# Side-chain replacements in a Cas2 minibinder

The target is the CRISPR-associated endoribonuclease Cas2.

Target sequence: MYVILIYDMDSKRVGKMLKLCRQYLNWIQNSVFEGEISPSRLKKLSAKMKMIMNEDYDSIIIFKHRQKIEMNREVIGVERNPLDKFL

Starting binder sequence: SLEERIREALRAIERLQRSVDDLAAAGIARDDVEFLRDILRFLRDFAQRILELQQAGRDLEKNRGRLAKLRAIIRKVHEMVQELQERLAQ

The predicted pose of the binder on its target:
């Protein structure tokens, strides 16, 4: 499956959470991860995240999809793909 | 200003919502559409809360980090929408 994982967490716990999530998913931005992951590995990740978080002050959101929405492409000639500065 | 950047994020989310609606009308798979709509609904609500806090002068330092998170997710959604649009053009 494909996931986008986001957390909002107290600064004293963010470093440990970041180190954990990087073992399972691709880091996009502080507290934002994405990638393909098996259901069993996601279950393991979630259990370990719960051990780090404080449910009274922290939150975790996971968006799940059957597969990553992407296309392989070949560039012929000069590539003019600036990163879309979408804000 | 940070408030202006948050408003820009809201406008971008609205444009993506319209693009996803167009993809749905063009026959893109229902589960792809629902996945994107769910994320965009979350992003709109999140951005609106950040804007409200910013206008109230609350959490000003945290709101900059929150906006960075919001923009990263908007970029991922935009990439997925572009992919689906390219599939329709083929």
């Amino acid at each position: 499956m494909y996931v986008i994982l986001i957390y909002d967490m107290d600064s004293k716990r963010v470093g440990k959470m970041l180190k954990l999530c990087r073992q399972y998913l691709n880091w996009i931005q502080n507290s934002v991860f994405e990638g393909e992951i098996s259901p069993s590995r996601l279950k393991k990740l979630s259990a370990k995240m719960k051990m780090i978080m404080n449910e009274d002050y922290d939150s975790i959101i996971i968006f799940k999809h059957r597969q990553k929405i992407e296309m392989n492409r070949e560039v012929i000639g000069v590539e003019r793909n600036p990163l879309d500065k979408f804000l | 200003s940070l408030e202006e950047r948050i408003r820009e994020a809201l406008r971008a989310i609205e444009r993506l919502q319209r693009s996803v609606d167009d993809l749905a009308a063009a026959g893109i798979a229902r589960d792809d559409v629902e996945f994107l709509r769910d994320i965009l609904r979350f992003l709109r609500d999140f951005a609106q809360r950040i804007l409200e806090l910013q206008q109230a002068g609350r959490d000003l330092e945290k709101n900059r980090g929150r906006l960075a998170k919001l923009r990263a997710i908007i970029r991922k959604v935009h990439e997925m929408v572009q992919e689906l649009q390219e599939r329709l053009a083929q």

Every structure and binding effect described here is a computed prediction, and nothing has been measured.

## Round 1: E8G

What happens when glycine replaces the binder's E8, a helix 1 residue with no lasting contact with Cas2?

Predicted affinity stays about the same. G8 also makes no stable contact, and the binder's H78 leaves target F86 at no apparent cost. The starting design remains the parent, meaning the best design so far, on which the next variant is built and against which it is compared.

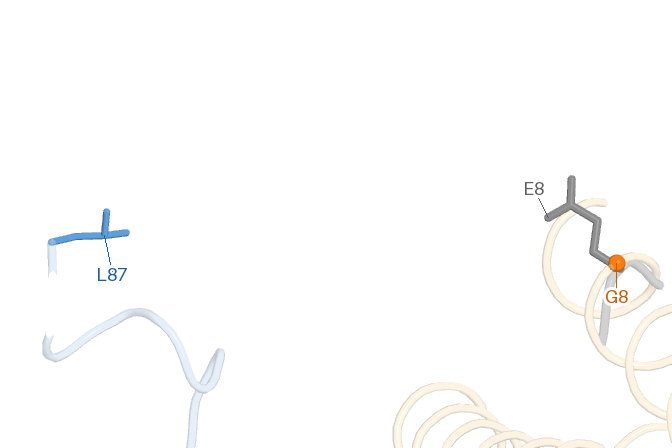
Binder replacement E8G near target L87, with the old side chain in gray, the new residue in orange and the target in blue. Throughout, dashed lines are the polar contacts of just the one model drawn; the description keeps to bonds found in a majority of the models.

## Round 2: A12Y

In helix 1, the binder's A12 rests against target F86. What does a tyrosine do here?

It leaves predicted binding essentially unchanged, and the parent stays. Y12 reaches target L83 as well as F86, while the binder's H78 loses touch with F86. The ring may simply trade one contact for another.

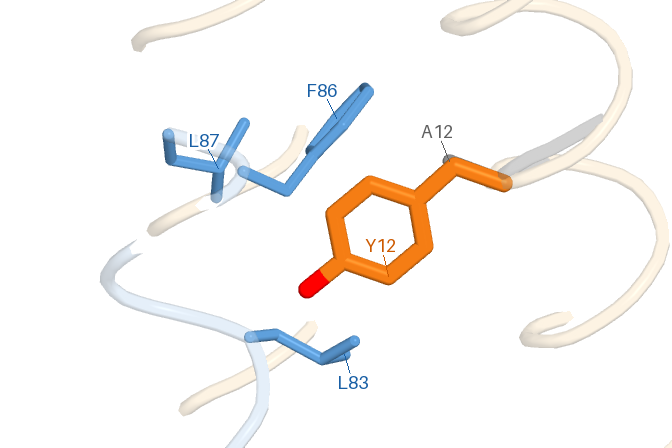
Binder replacement A12Y with target L83, F86 and L87.

## Round 3: E83A

The binder's E83, in helix 3, lies against target I69, E70 and M71 and hydrogen-bonds to the M71 backbone. How does alanine compare?

E83A gives a predicted gain and becomes the parent. A83 still touches target E70 and M71, without the hydrogen bond or the I69 contact. Packing also lapses between binder R71, K76 and H78 and target L87, I28 and F86, respectively. Removing a negative charge beside target E70, together with alanine's preference for helices, may outweigh these losses.

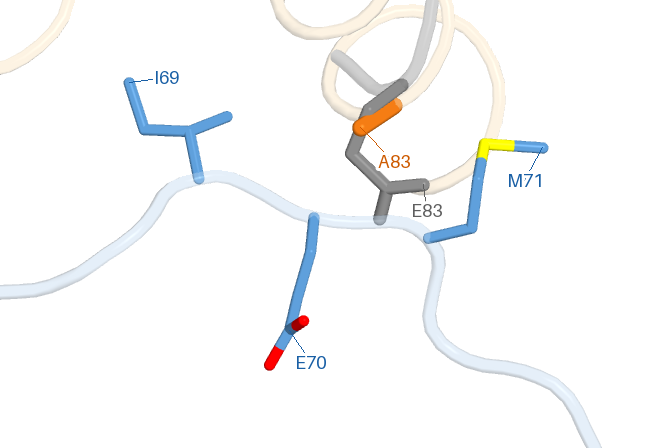
Binder replacement E83A with target I69, E70 and M71.

## Round 4: F42L/A68V/K76Y/E86K

In helix 2, binder F42 covers target I6, I61 and F63. In helix 3, binder A68 grazes target Q29, K76 meets target E34, and E86 meets target M71. What follows from F42L/A68V/K76Y/E86K?

The result is a large predicted loss, so the parent stands. L42 retains only target F63. V68 and K86 keep the old contacts, Y76 adds target I28, and binder F35 picks up target I69. Poorer coverage of the hydrophobic strands at position 42 is a plausible cause, though no replacement is isolated.

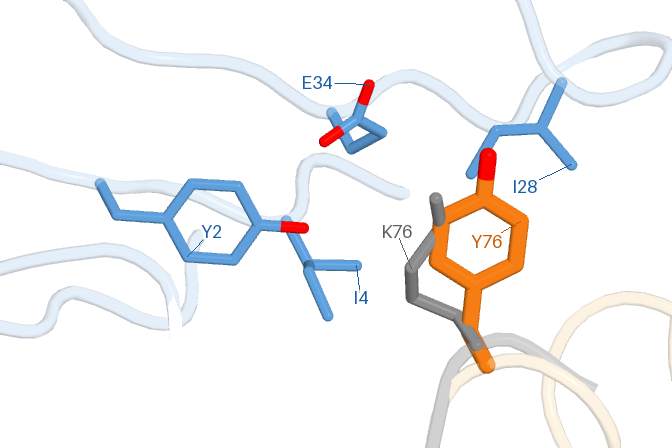
Binder replacement K76Y with target Y2, I4, I28 and E34.

## Round 5: F35R

The ring of binder F35, in helix 2, nestles among target Y2, F63, K64 and H65. What if it becomes arginine?

F35R is predicted to weaken binding greatly and is set aside. The variant cannot be placed reliably on Cas2, so its contacts are unknown. A flexible, positively charged side chain probably suits this largely aromatic site poorly.

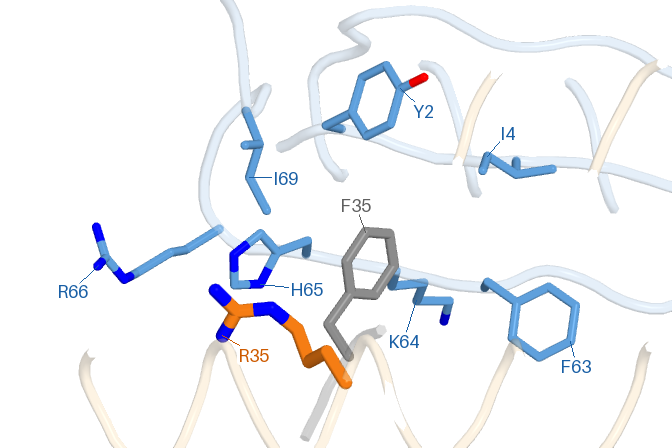
The binder's F35R variant overlaid on the parent's pose, with target Y2, F63, K64 and H65 among the residues drawn.

## Round 6: D31A/D32S/F42M/E86Y

Binder D31, in helix 2, touches target H65 and forms a salt bridge with target R66. Its neighbor D32 hydrogen-bonds to H65 and touches target I69. Binder F42 and E86 still meet the target's hydrophobic strands and M71, respectively. How does D31A/D32S/F42M/E86Y fare?

Predicted affinity decreases sharply, and the parent is kept. A31 has no salt bridge, M42 misses target I61, and S32 and Y86 preserve the old contacts. The lost charge pair and thinner hydrophobic packing could both contribute.

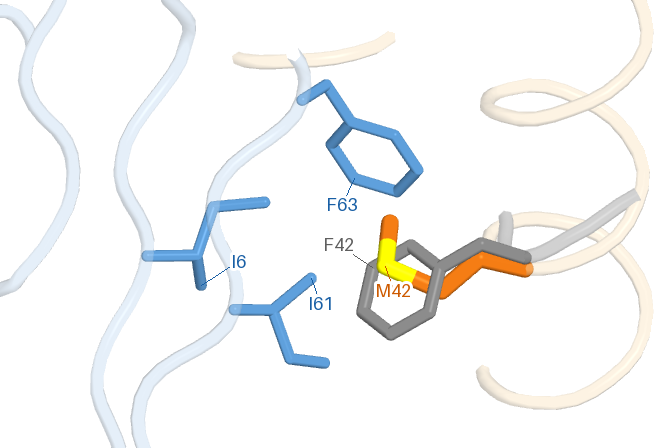
Binder replacement F42M with target I6, I61 and F63.

## Round 7: D32V

What if only binder D32 changes, with valine taking its place against target H65 and I69?

This is expected to reduce affinity substantially and is not carried forward. V32 merely brushes target H65, and the binder shifts. Its D31 loses the salt bridge to target R66, although its K76 gains one to target E34. The aspartate's hydrogen bond, which a valine side chain cannot make, may help hold helix 2 in position.

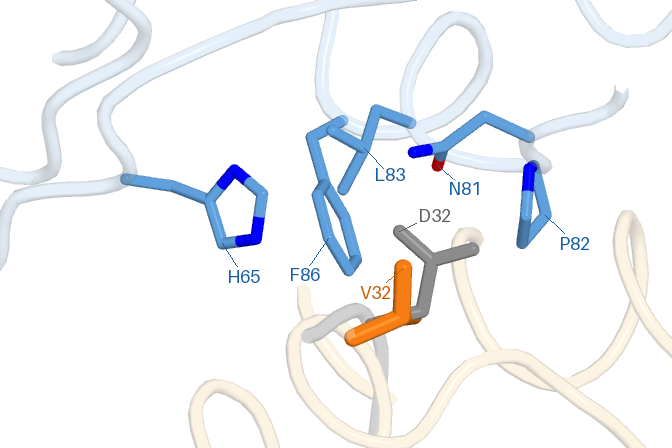
Binder replacement D32V, with the parent overlaid on the new pose, near target H65, N81, P82, L83 and F86.

## Round 8: I39W

Binder I39 sits between F35 and F42 on helix 2 and presses against target F63. What is the effect of tryptophan?

A large predicted loss follows, and I39 stays. No dependable bound arrangement emerges for the variant. The likeliest reading is that the space over target F63 accommodates isoleucine but is too tight for an indole ring.

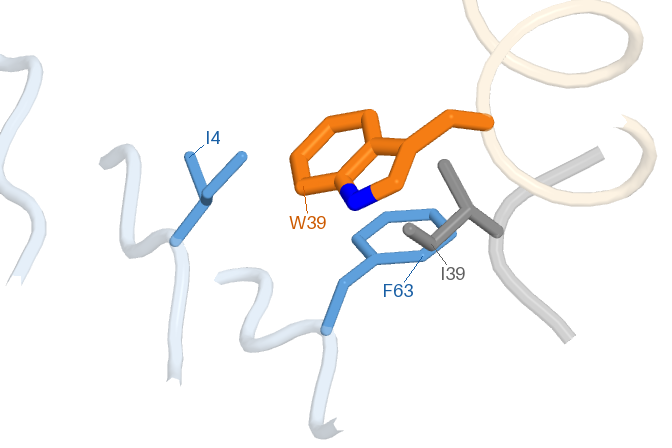
Binder replacement I39W with target I4 and F63.

## Round 9: D31Y/F35T/F42L/M80E

Binder D31 pairs with target R66, binder F35 and F42 flank target F63, and binder M80, in helix 3, touches target I69. What does D31Y/F35T/F42L/M80E do?

The combination is predicted to weaken binding severely and is dropped. Its placement on Cas2 is too uncertain to assign contacts. Removing aromatic rings and an acidic partner for R66, while putting a charge beside target I69, offers several possible causes that cannot be separated.

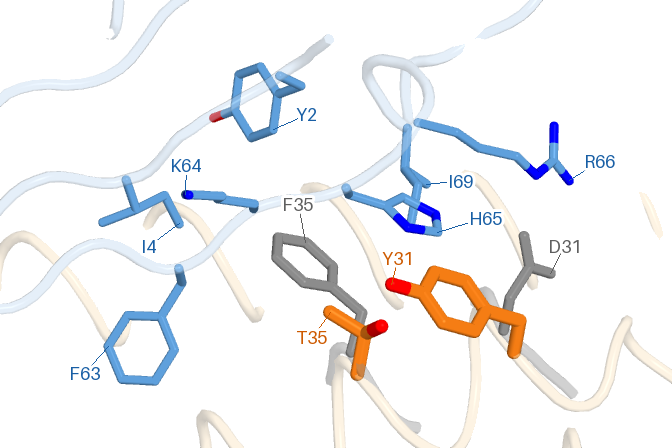
Binder replacements F35T and D31Y overlaid on the parent's pose, near target residues including Y2, F63, H65 and R66.

## Round 10: D38S

Binder D38, in helix 2, only skims target F63. Does serine make a difference?

There is no appreciable change in predicted affinity, and the parent keeps D38. S38 touches F63 just as lightly, suggesting that this position at the rim depends little on its charge.

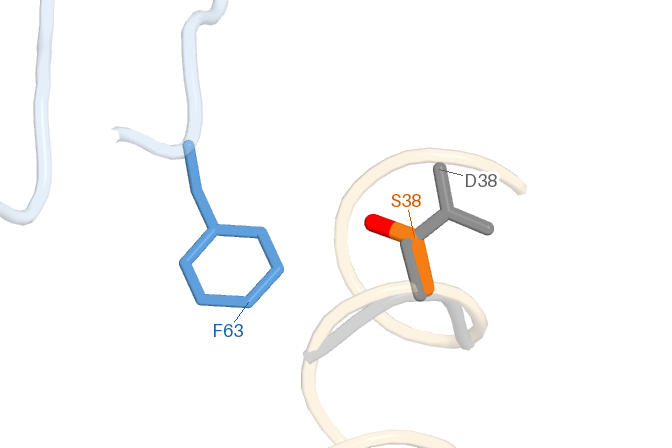
Binder replacement D38S with target F63.

## Round 11: M80I

Binder M80 leans on target I69. How does isoleucine, another hydrophobic residue of similar size, behave there?

Predicted affinity decreases steeply, so methionine stays. I80 still meets target I69, but binder F42 loses target I6 and binder K69 loses target S31. Binder K76 gains contact with target I28 and a salt bridge to target E34. Isoleucine branches right beside the backbone, which may alter how helix 3 sits and disturb packing farther away.

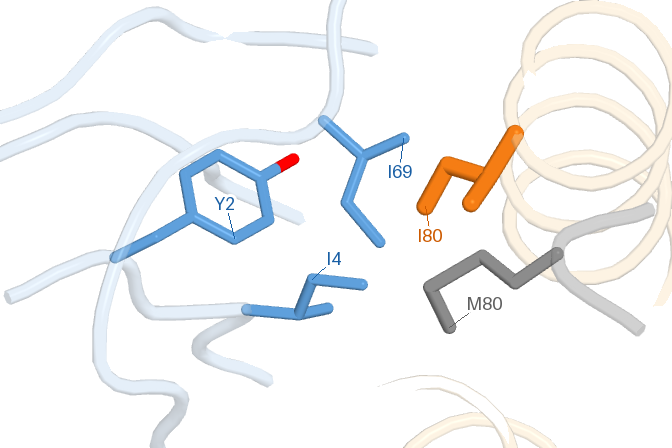
Binder replacement M80I with target Y2, I4 and I69.

## Round 12: D31E/Q55A/K76I/M80Q

Binder D31 contacts target H65 and R66, while binder K76 and M80 touch target E34 and I69, respectively. Binder Q55, in helix 2, has no regular partner. What comes of D31E/Q55A/K76I/M80Q?

The set is expected to reduce affinity and is not kept. E31 holds the salt bridge but gives up the packing. I76 exchanges target E34 for I4 and I28, and Q80 adds a hydrogen bond to target Y2. Looser packing at 31 or a partly buried amide at 80 might be responsible, but the contacts do not settle it.

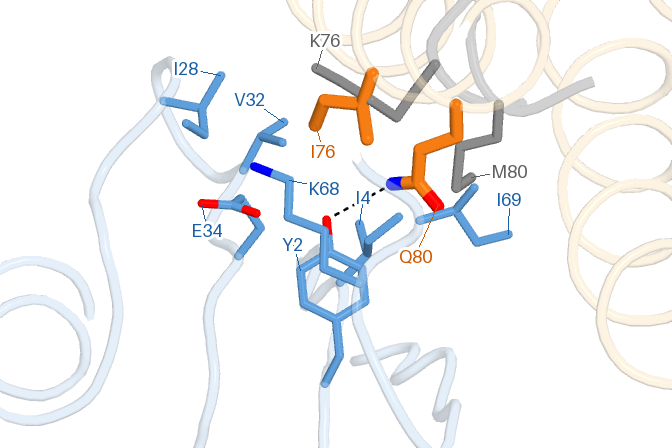
Binder replacements K76I and M80Q with target residues including Y2, I4, I28, E34 and I69.

## Round 13: E86M

Late in helix 3, binder E86 lies against target M71. What happens with a methionine facing that methionine?

Predicted binding holds about level, leaving the parent in place. M86 makes the same contact, so a more hydrophobic side chain seems to offer little at this edge.

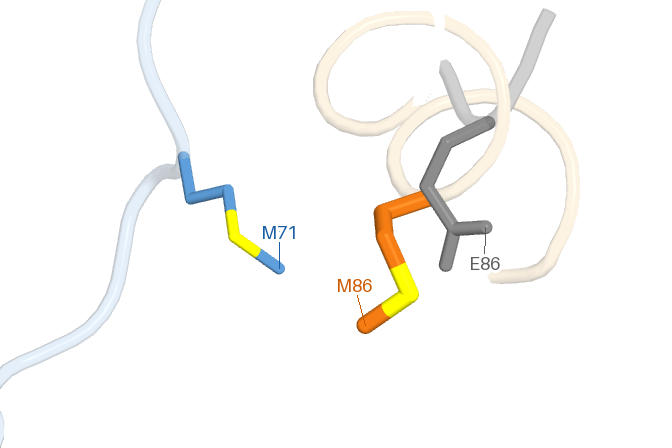
Binder replacement E86M with target M71.

## Round 14: K69D

Binder K69, in helix 3, hydrogen-bonds to the backbone of target Y7 and touches target S31 and V32. What does reversing its charge with aspartate do?

K69D is predicted to strengthen binding and joins E83A in the parent. D69 keeps the V32 contact and hydrogen-bonds to target N30. The backbone of binder G65 also bonds to N30, binder R66 forms a salt bridge with target D8, and binder K76 regains target I28. The shorter side chain may let this end of the helix settle into a fuller polar network.

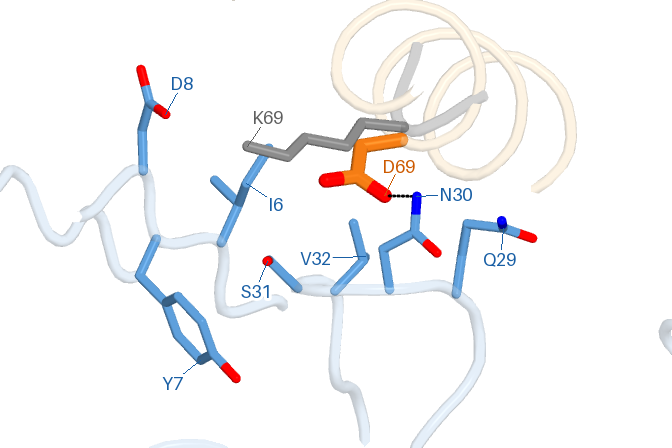
Binder replacement K69D with target residues including Y7, D8, N30, S31 and V32.

## Round 15: F46G

In the new parent, binder F46 on helix 2 contacts target I6. What if glycine removes its side chain altogether?

The predicted effect is roughly neutral, and F46 is retained. G46 has no persistent contact with Cas2. The ring appears dispensable, perhaps because other binder side chains also cover target I6.

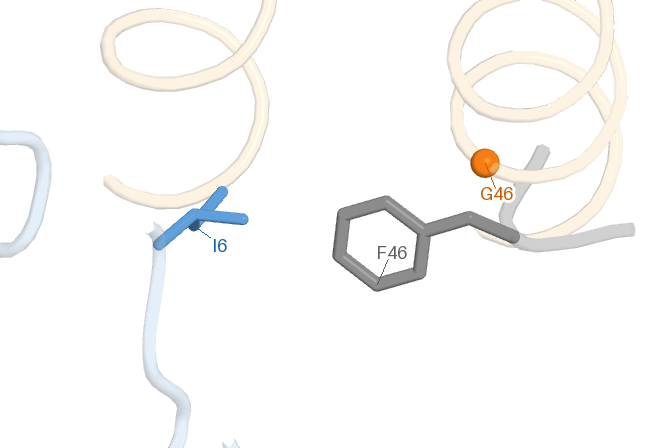
Binder replacement F46G with target I6.

## Round 16: M80F

How does phenylalanine compare with binder M80, which rests on target I69?

The two come out about even in predicted affinity, so the parent is unchanged. F80 spreads over target Y2, I4, K68 and I69, yet the wider contact brings no clear benefit. Taken with M80I, this suggests that the position tolerates bulk more readily than branching next to the backbone.

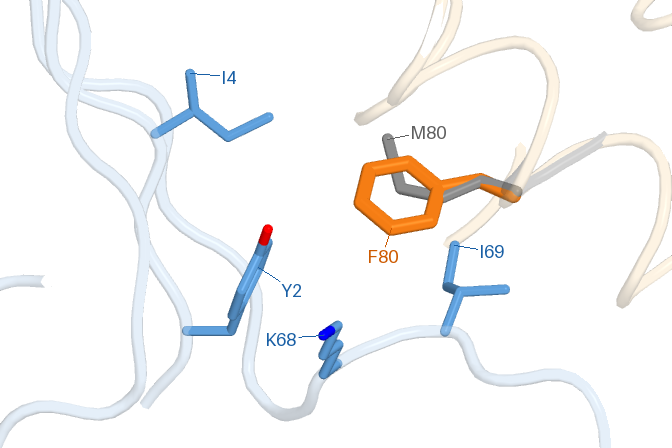
Binder replacement M80F with target Y2, I4, K68 and I69.

## Round 17: A47S/L70V/K76M/R87W

Binder K76 touches target I28 and E34 and lies near the like charge of target K68. Binder R87, in helix 3, brushes target I69 and E70, while binder A47 in helix 2 and L70 in helix 3 make no consistent contact. What results from A47S/L70V/K76M/R87W?

Together they are expected to enhance affinity, and all are carried forward. M76 lies against target I4 and E34, whereas S47, V70 and W87 have no stable partner on Cas2. Binder D69 gains hydrogen bonds to target Q29 and the S31 backbone, and binder A68 trades packing against Q29 for a backbone hydrogen bond. Relief of charge repulsion and hydrophobic contact at 76 are a plausible explanation, but the gain belongs to the whole set.

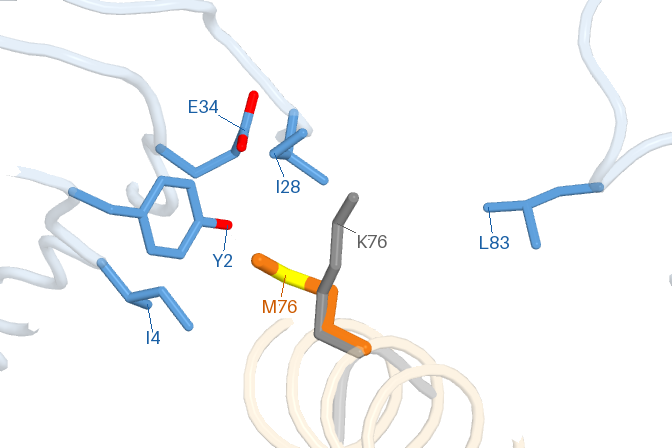
Binder replacement K76M with target Y2, I4, I28, E34 and L83.

## Round 18: D32F

Binder D32 now hydrogen-bonds to target H65, forms a salt bridge with target R66 and touches target I69. What does phenylalanine do in its place?

D32F brings a predicted loss, and aspartate stays. F32 lies against target H65, I69 and F86 but makes neither polar bond. Binder D31 also loses H65, and the hydrogen bonds from binder A68 to target Q29 and from binder D69 to target S31 disappear. The added packing apparently cannot make up for the acidic group.

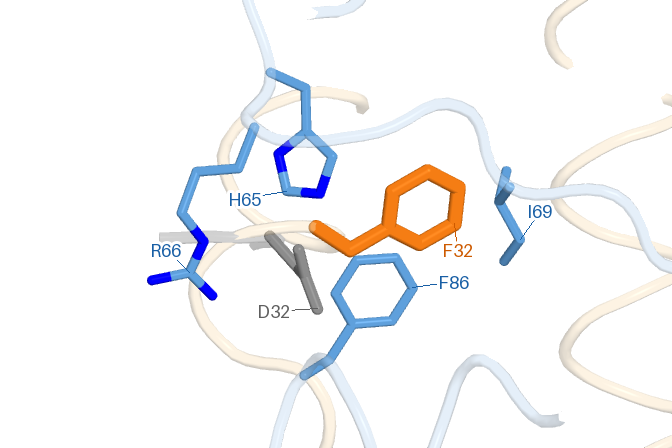
Binder replacement D32F with target H65, R66, I69 and F86.

## Round 19: Q90K

Binder Q90, in the loop at the C-terminus, has no sustained contact with Cas2. Does lysine change anything?

Predicted affinity hardly moves, and the parent is kept. K90 only just reaches target N72, probably too lightly to matter.

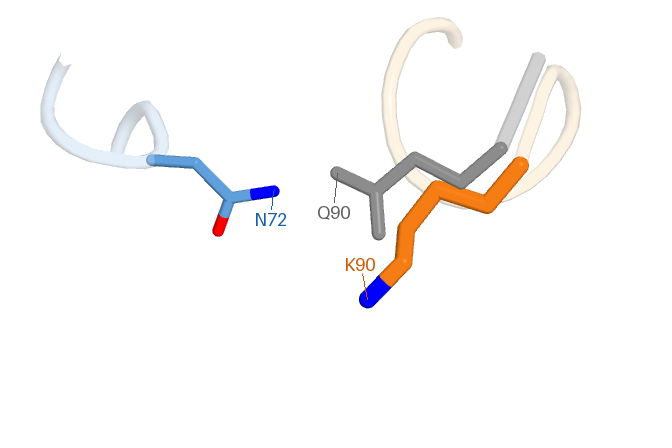
Binder replacement Q90K with target N72.

## The highest-ranked design

The best design overall comes from round 17 and carries A47S/K69D/L70V/K76M/E83A/R87W. It shows a large predicted gain over the starting design, and its interface is modelled with confidence.

Final binder sequence: SLEERIREALRAIERLQRSVDDLAAAGIARDDVEFLRDILRFLRDFSQRILELQQAGRDLEKNRGRLADVRAIIRMVHEMVQALQEWLAQ

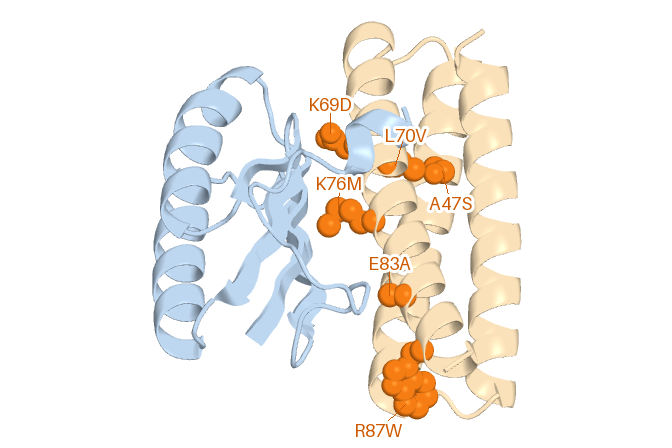
The whole final complex, with Cas2 in pale blue, the binder in pale orange and the side chains that differ from the start as orange spheres.

## What Cas2 wants from a binder

The predictions favor a well-fitted hydrophobic face against the target's strands. On helix 2, binder F35, I39 and F42 cover target Y2, I6, I61 and F63, and on helix 3, binder I73 meets target I6 and V32. Phenylalanine at 35 and a medium-sized aliphatic residue at 39 suit this surface. Phenylalanine also appears preferable at 42, although its replacements come only in combinations.

Around that face, the predictions favor short acidic side chains. Binder D31 and D32 engage target H65 and R66, and binder D69 hydrogen-bonds to target Q29, N30 and S31, near the salt bridge from binder R66 to target D8. Farther along helix 3, they favor alanine over glutamate at 83, accept methionine or phenylalanine at 80, and give tentative support to methionine at 76.

The binder changes to avoid, by these predictions, are arginine at 35, tryptophan at 39, isoleucine at 80 and hydrophobic residues at 32. The single replacements at binder positions 8, 12, 38, 46, 86 and 90 make little difference. Extra contact alone does not reliably raise predicted affinity, which seems to depend more on matching shape and charge to each part of the site.